Tuning a minibinder against a dirigent protein

A phenylalanine on a loop of the target, a dirigent protein from asterids, lay against a tyrosine of the starting minibinder. The binder's helices rested on this and other loops, while its C-terminal strand ran between strands of the target. All structures and outcomes described here were computed, and none was measured.

Target sequence: MPVVLGVDESPKAVEQWFQKPSHRKEKLTKFHFYFHDIVSGKNPIAIHVAQANTTFTSPTLFGLVSMMDDTLTVGPEPDSEIVGRAQGVYGLVGLEDVGLLMTLNFVFTEGKYNGSTLSVLDRNPVFHKYREMPIVDGSGVFRVARGVATAKRI

Starting binder: GLPPELRRKLEAFRAEGPSGTAEQIRRLLRLAEGVKDYAGRISADDVELLADVYRAARKRVSDDPEAKRSVDAQYLMIVLELAGDAEIDVAVRN

Structure prediction before any mutation:
């Protein structure tokens, strides 16, 4: 697929984009990819980076913060072609009920959206089989994007 | 999927009647450690079995707040380490 790498991200180009009248029709974009949490013991993809002194006596692990960098691929196979990375942090934010705050970017490094990102800010109760992740913004071809990403465990 | 021996141990844990709280926690910790080696190879059915095991453990220690906290924390660690592969469907407008 053609890659539009010419989206100008300079401050001047961004300013010009916002100065245009905001009455153009919005474009709906739909696509899918596969997210790989590689936990087979060789490449820990999430690392613990912070905690409170009470985190590991808390029933909800309140205050645990981890950083992650996961592979995104075209197909479900582990060795499928890479399209990007999911990079971000998650934290346990519930004092009494388990709550996972997740803030990450889908960073596209290959294919149609190479050079662009989608930003997720998500809070949900843990253990759902299906998870809706709000898309709150983006960059590149996804500038000012809003939407949803739905995760389904394979 | 999980190896048959490990699955059998998890199923046995789920089916047991009440026992000492400390022994229940020690057994759960050992089972959890074994499961971590297979995090990238577990199925949705395996995840459901793990959830059943933890619900059973929590019920058995429901009268002991410290033991309950320990069971909940251990289960959450397992869930976080067992985050598996997912298909992501995106719909956005800009």
């Amino acid at each position: 697929m053609p890659v539009v790498l010419g989206v100008d991200e300079s401050p001047k180009a961004v300013e010009q984009w916002f100065q245009k009248p905001s009455h153009r029709k919005e474009k709906l974009t739909k696509f899918h990819f596969y997210f790989h949490d590689i936990v087979s013991g060789k490449n820990p993809i999430a690392i613990h980076v912070a905690q409170a002194n009470t985190t590991f006596t808390s029933p909800t692990l309140f205050g645990l913060v981890s950083m992650m960098d996961d592979t995104l691929t075209v197909g479900p196979e582990p060795d499928s072609e890479i399209v990007g990375r999911a990079q971000g942090v998650y934290g346990l934010v519930g004092l009494e009920d388990v709550g996972l705050l997740m803030t990450l970017n889908f960073v596209f490094t290959e294919g149609k959206y190479n050079g662009s990102t989608l930003s997720v800010l998500d809070r949900n109760p843990v253990f759902h089989k299906y998870r809706e992740m709000p898309i709150v913004d983006g960059s590149g071809v996804f500038r000012v994007a809003r939407g949803v990403a739905t995760a389904k465990r394979i | 999927g999980l190896p048959p021996e490990l699955r059998r141990k998890l199923e046995a844990f789920r089916a047991e009647g009440p026992s000492g709280t400390a022994e229940q926690i020690r057994r759960l910790l050992r089972l959890a450690e074994g499961v971590k080696d297979y995090a990238g190879r577990i199925s949705a059915d395996d995840v459901e079995l793990l959830a059943d095991v933890y619900r059973a453990a929590r019920k058995r220690v429901s009268d002991d707040p410290e033991a309950k906290r320990s069971v909940d924390a251990q289960y959450l660690m397992i869930v976080l380490e067992l985050a598996g592969d997912a298909e992501i469907d995106v719909a956005v407008r800009n």

A script chose swaps in the binder, and each mutant was compared with the parent sequence, the best design up to that point.

The first mutant, Arg69Trp, Ile88Tyr and Asn94Glu, was predicted to weaken binding. It could not be placed reliably, so only the old contacts offered clues. Helical Arg69 had touched target Pro59, and terminal Asn94 had hydrogen-bonded to the target's backbone. On the strand, Ile88 had nestled among the target's Phe33, Phe35, Phe106, Met133 and Ala151, perhaps too tight a space for tyrosine.

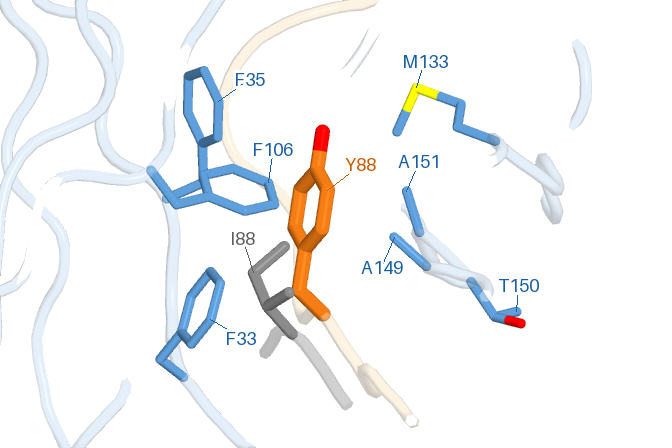
Ile88Tyr near target Phe33, Phe35 and Phe106, with the old side chain gray, the new one orange and target residues blue. Here and below, any dashes link polar atoms that lie close in one sampled model; the text follows the consensus of the predictions, so the two can differ.

Ala22Ser, Leu80Phe and Ala83Ser scored about level with the parent sequence. Position 22 stayed off the interface. In the fourth helix, Phe80 kept leucine's contact with target Tyr90 and added Leu100, while loop position 83 traded target Asp37 for a faint touch on Arg153.

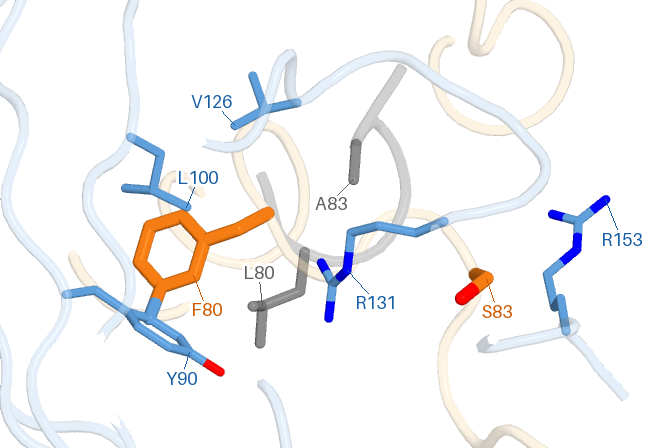
Leu80Phe and Ala83Ser near target Tyr90, Leu100 and Arg153, with the old binder laid onto the new pose.

Met77Leu, Glu87Val and Ile88Asn came out behind in the prediction. No dependable complex emerged. Met77 had rested on target Leu61, and Glu87 had hydrogen-bonded to target Tyr34, which valine's side chain cannot do. Polar asparagine probably suited the hydrophobic surroundings of position 88 poorly.

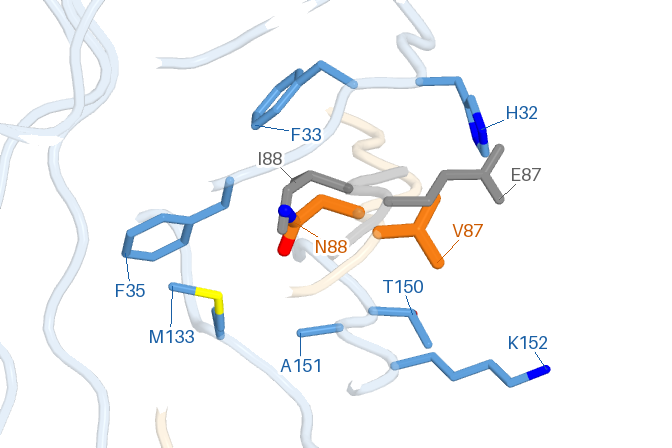
Ile88Asn and Glu87Val near target His32, Phe33 and Phe35.

With Lys36Gln, Leu82Phe and Ala83Leu, predicted binding was essentially unchanged. Positions 36 and 82 had no lasting target contact before or after, and Leu83 left target Asp37 to graze Arg153, as serine had.

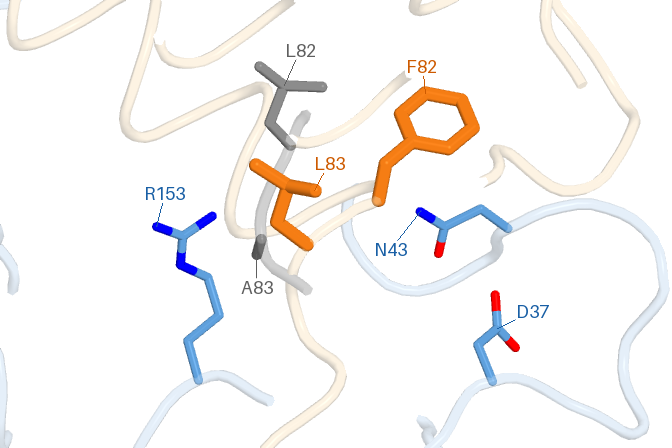
Ala83Leu and Leu82Phe near target Asp37, Asn43 and Arg153.

Ala39Glu, Asp72Glu and Leu80Tyr gave a large predicted gain. Two previously idle positions engaged: loop residue Glu39 made a backbone hydrogen bond with target Gly41, and helical Glu72 reached target Val98 and Val126. Tyr80 lay against the target's Tyr90, Leu100 and Met102 and hydrogen-bonded to Asn124 and Arg131. Its hydroxyl, absent from phenylalanine, may have helped, though no swap was tested alone. This mutant became the parent sequence.

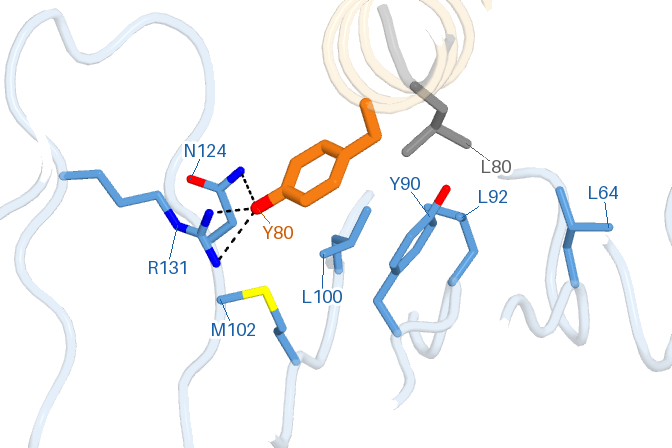
Leu80Tyr among target Tyr90, Leu100, Met102, Asn124 and Arg131.

Arg69Lys, Ile88Leu and Ala91Val scored far below the parent sequence. The prediction found no convincing placement. Arg69 had by then been hydrogen-bonding to the backbone of target Glu96, and Ala91 pairing with target Val148. The swaps were chemically mild, but even leucine's different branching may have mattered at position 88.

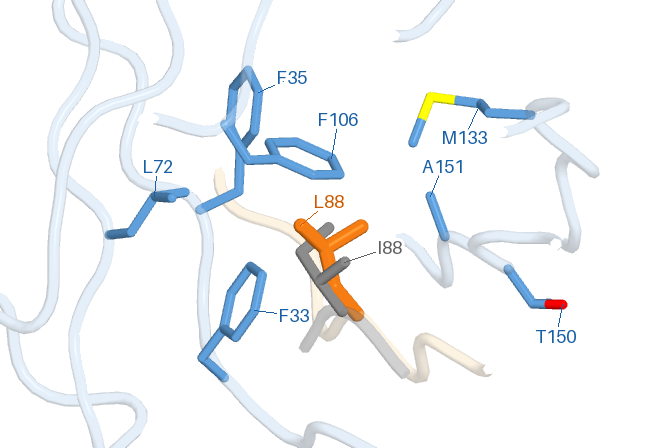
Ile88Leu near target Phe33, Phe35, Phe106 and Met133.

Glu72Met, Tyr80Ile and Ala83Ser were predicted to strengthen binding. Met72 left target Val98 and Val126 for Pro59, a suitably nonpolar partner. Ile80 gave up tyrosine's hydrogen bonds and only brushed nearby hydrophobic residues, and Ser83 lightly touched target Asp37 and Val39. Elsewhere, binder Ala51 met target Phe127, and binder Tyr54 hydrogen-bonded to the backbone of Pro59. The helices may have settled better, and evidently Tyr80's bonds were dispensable. All three swaps were carried forward.

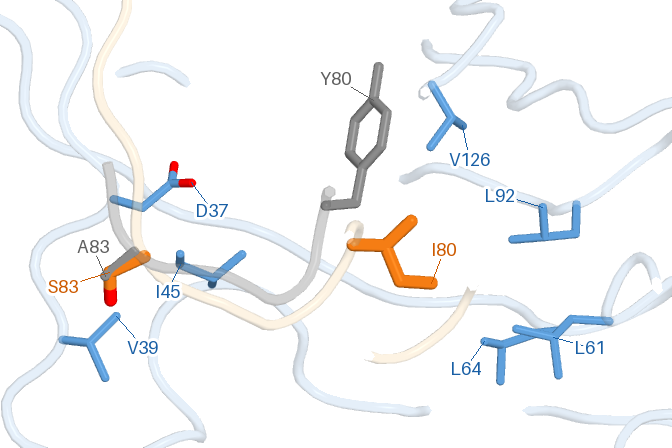
Tyr80Ile and Ala83Ser near target Asp37, Val39, Leu61 and Leu92.

Ile42Leu, Ala44Leu and Glu87Lys made a far poorer predicted binder. Loop position 42 still just grazed target Ile154. In the third helix, Leu44 kept alanine's contacts with target Lys129 and Arg153 but lost its backbone bond to Ile154. Lys87 stayed against target Tyr34 without glutamate's hydrogen bond. Either missing bond could have contributed.

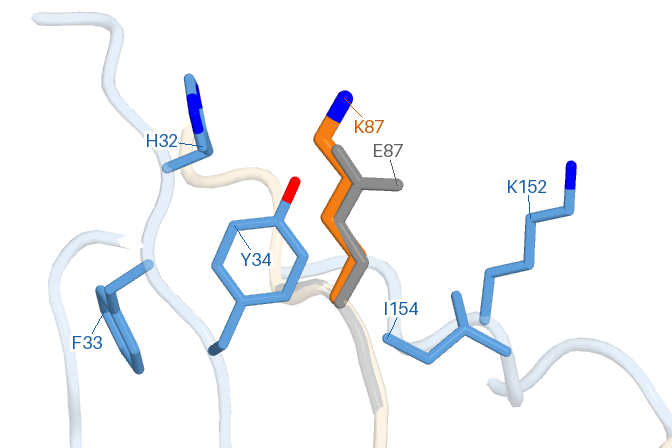
Glu87Lys beside target His32, Tyr34 and Lys152.

Ile25Leu, Arg55Glu and Ala57Leu came out ahead in the prediction. None of the new helical side chains held a target contact, and position 55 lost its slight touch on target Phe127, so the contacts did not explain the gain. The mutant replaced the parent sequence.

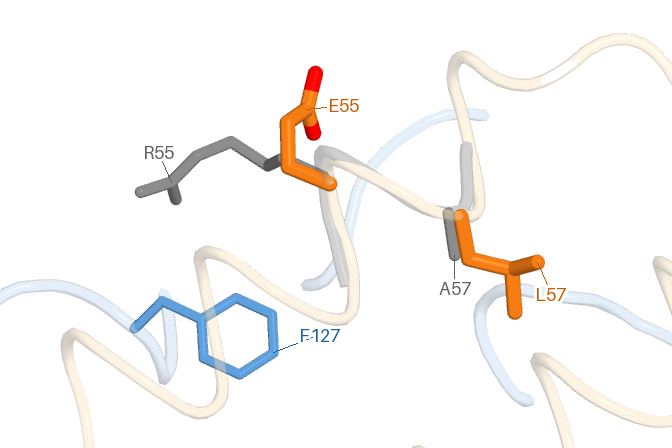
Arg55Glu and Ala57Leu with target Phe127.

A large predicted loss followed Tyr54Phe, Met72Phe and Val90Ala. Phe54 still lay on target Val98 and Phe127 but lacked the hydroxyl to bond with Pro59's backbone. Phe72 touched Pro59 as methionine had. On the strand, Ala90 kept its pairing with target Phe31 and gained Ala149 but no longer reached Phe33, probably leaving that hydrophobic space underfilled.

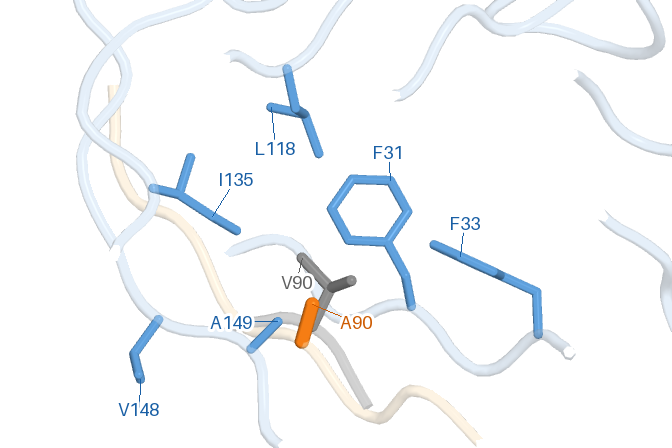
Val90Ala near target Phe31, Phe33 and Ala149.

Arg41Gly, Leu76Val and Ile80Val were predicted to weaken binding sharply. Glycine lost the hydrogen bond from binder loop residue Arg41 to the backbone of target Asp37. The shorter Val76 kept target Leu61 and Val98 but let go of Thr60, and binder Tyr54 lost its bond to Pro59. These losses apparently outweighed Val80's firmer contact with target Tyr90 and Leu92.

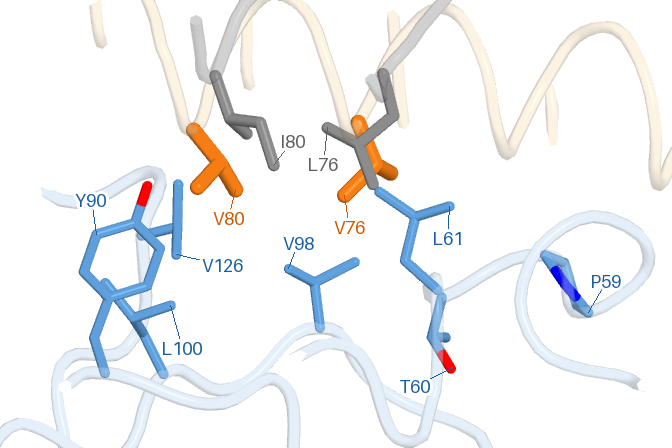
Leu76Val and Ile80Val near target Thr60, Leu61, Tyr90 and Val98.

Tyr54Glu, Val92Ala and Arg93Lys also scored far below the parent sequence. Glu54 retained target Phe127 but lost Val98 and the bond to Pro59. Ala92 remained paired with target Thr29, yet shed valine's packing against Ile135, Phe142 and Arg146. Lys93 reproduced arginine's contacts, making the other two swaps likelier causes.

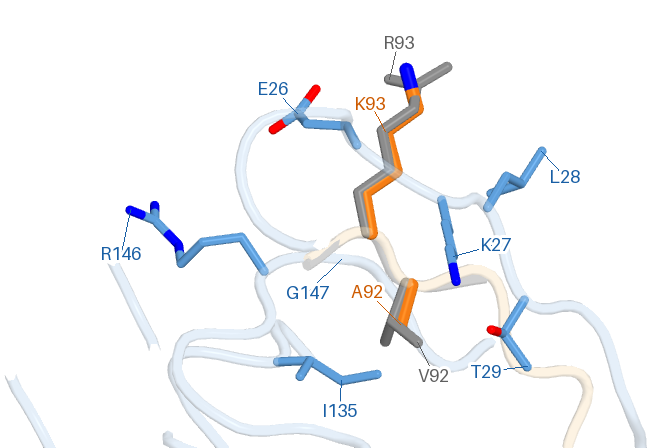
Val92Ala and Arg93Lys near target Leu28, Thr29, Ile135 and Arg146.

Asp85Glu, Val90Leu and Val92Arg produced a poorer predicted binder. Glu85 lost aspartate's hydrogen bonds to target His36 and Ile154. Leu90 shifted from target Phe31 and Phe33 to Leu118 and Ile135, while Arg92 kept Phe142 but lost Ile135. All three positions lost their backbone pairing, suggesting that longer side chains pushed the strand out of place.

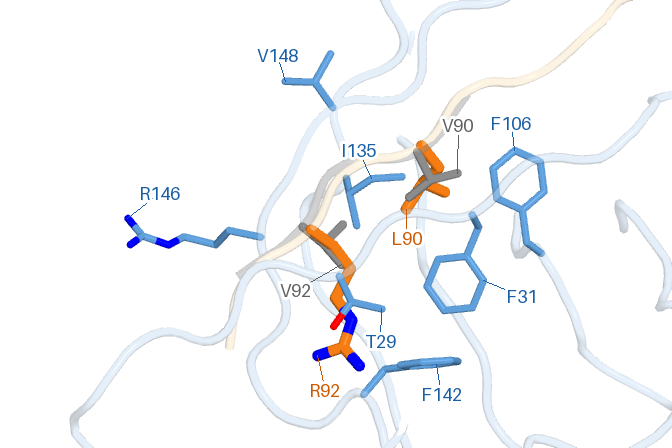
Val90Leu and Val92Arg near target Thr29, Phe31, Ile135 and Phe142.

Arg41Thr, Ala44Leu and Ile88Val fell far behind in the prediction. Threonine, like glycine, missed target Asp37, while Leu44 touched target Lys129 as well as Arg153. Val88 stayed paired with target Phe33 but, being a carbon smaller than isoleucine, no longer reached Phe106. Both lost contacts were plausible causes.

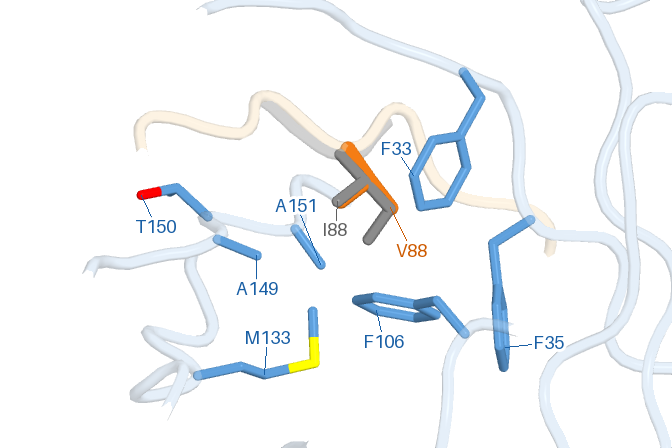
Ile88Val among target Phe33, Phe35, Phe106 and Ala151.

Ala86Pro, Val90Pro and Asn94Arg brought a predicted loss. Both prolines kept some backbone pairing, with target Phe35 and Phe31, but nearby binder residues Gly84 and Asp85 lost their hydrogen bonds to the target. Rigid proline, which lacks an amide hydrogen, may have distorted the strand. Arg94 reached target Trp17 but gave up asparagine's bond to the backbone of Arg143.

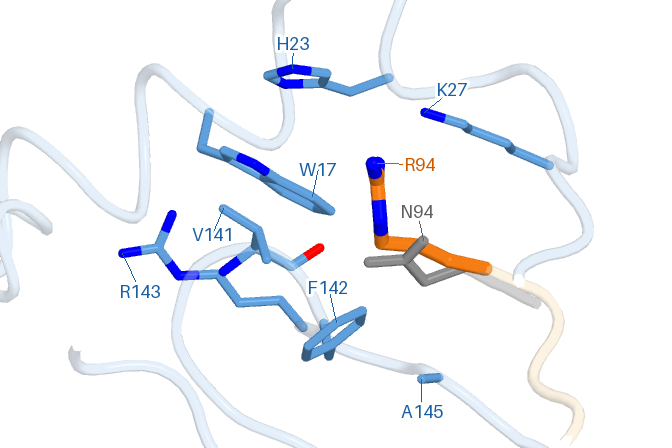
Asn94Arg near target Trp17, Val141, Phe142 and Arg143.

Ser70Arg, Ala86Asp and Glu87Arg neither raised nor lowered predicted binding appreciably. Helical position 70 went from grazing target Phe56 to resting on Thr57. Asp86 added a salt bridge with target Arg131, and Arg87 hydrogen-bonded to target His32 and Tyr34, which glutamate had merely touched in this parent sequence. The cost of taking polar groups out of water may have offset the new bonds.

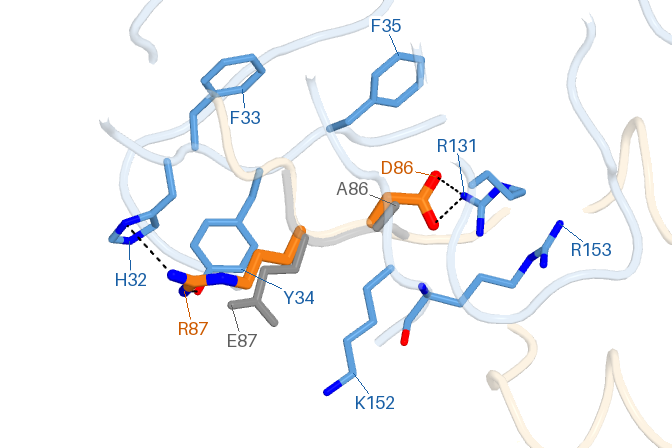
Glu87Arg and Ala86Asp near target His32, Tyr34, Arg131 and Arg153.

Ala73Thr, Leu82Val and Glu87Lys scored below the parent sequence. Helical Thr73 kept target Phe56 and added a hydrogen bond to the backbone of Ser58, Val82 remained marginal, and Lys87 matched glutamate's contacts. Binder Met77 lost target Leu64, but the contacts gave no clear explanation.

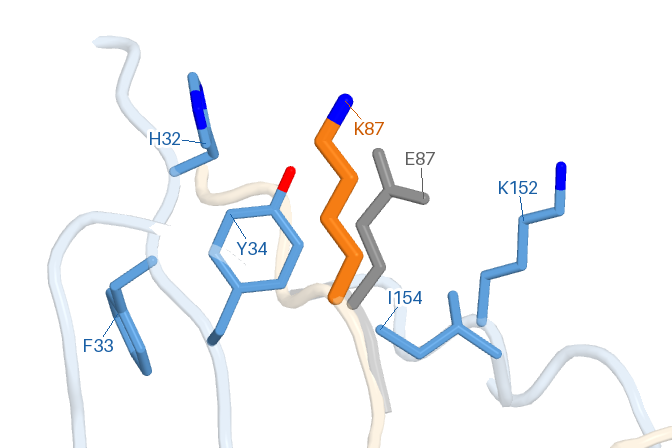
Glu87Lys next to target His32, Tyr34 and Lys152.

The best design overall was the mutant that introduced Ile25Leu, Arg55Glu and Ala57Leu. It also carried Ala39Glu, Asp72Met, Leu80Ile and Ala83Ser relative to the start, and was a far better predicted binder with a confidently modelled interface.

Final binder: GLPPELRRKLEAFRAEGPSGTAEQLRRLLRLAEGVKDYEGRISADDVELLADVYEALRKRVSDDPEAKRSVMAQYLMIVIELSGDAEIDVAVRN

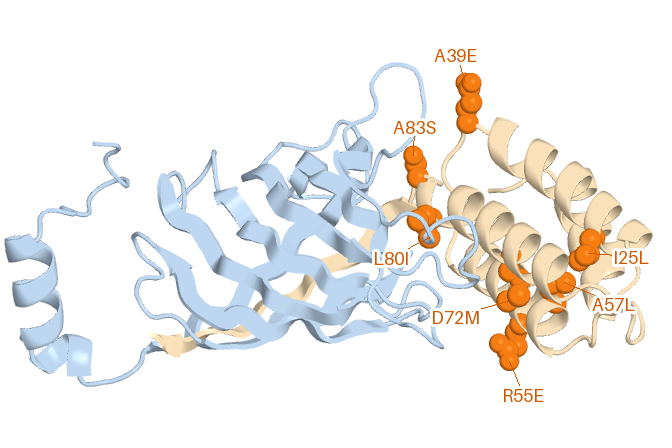
The final complex, with the target pale blue, the binder pale orange and side chains that differ from the start as orange spheres.

The predictions favored a binder strand paired with the target from position 84 to 94, with closely fitting hydrophobic side chains: Ile88 against target Phe33, Phe35 and Phe106, Val90 against Phe31 and Phe33, and Val92 against Ile135 and Phe142. Binder Asp85 and Asn94 secured the ends with hydrogen bonds. Every mutant that altered one of these five positions fell behind, though always with other swaps alongside.

Beyond the strand, the predictions favored nonpolar binder residues such as Met72, Leu76 and Met77 over the target's Phe56 to Leu64 stretch. They also favored a tyrosine at binder position 54, lying on target Phe127 and bonding to Pro59's backbone, and an arginine at 41 reaching target Asp37. Binder positions 80 and 83 accepted several side chains. The swaps to avoid, on these predictions, were prolines in the strand, larger, smaller or polar replacements for its hydrophobic residues, leucine at 44 and lysine at 87.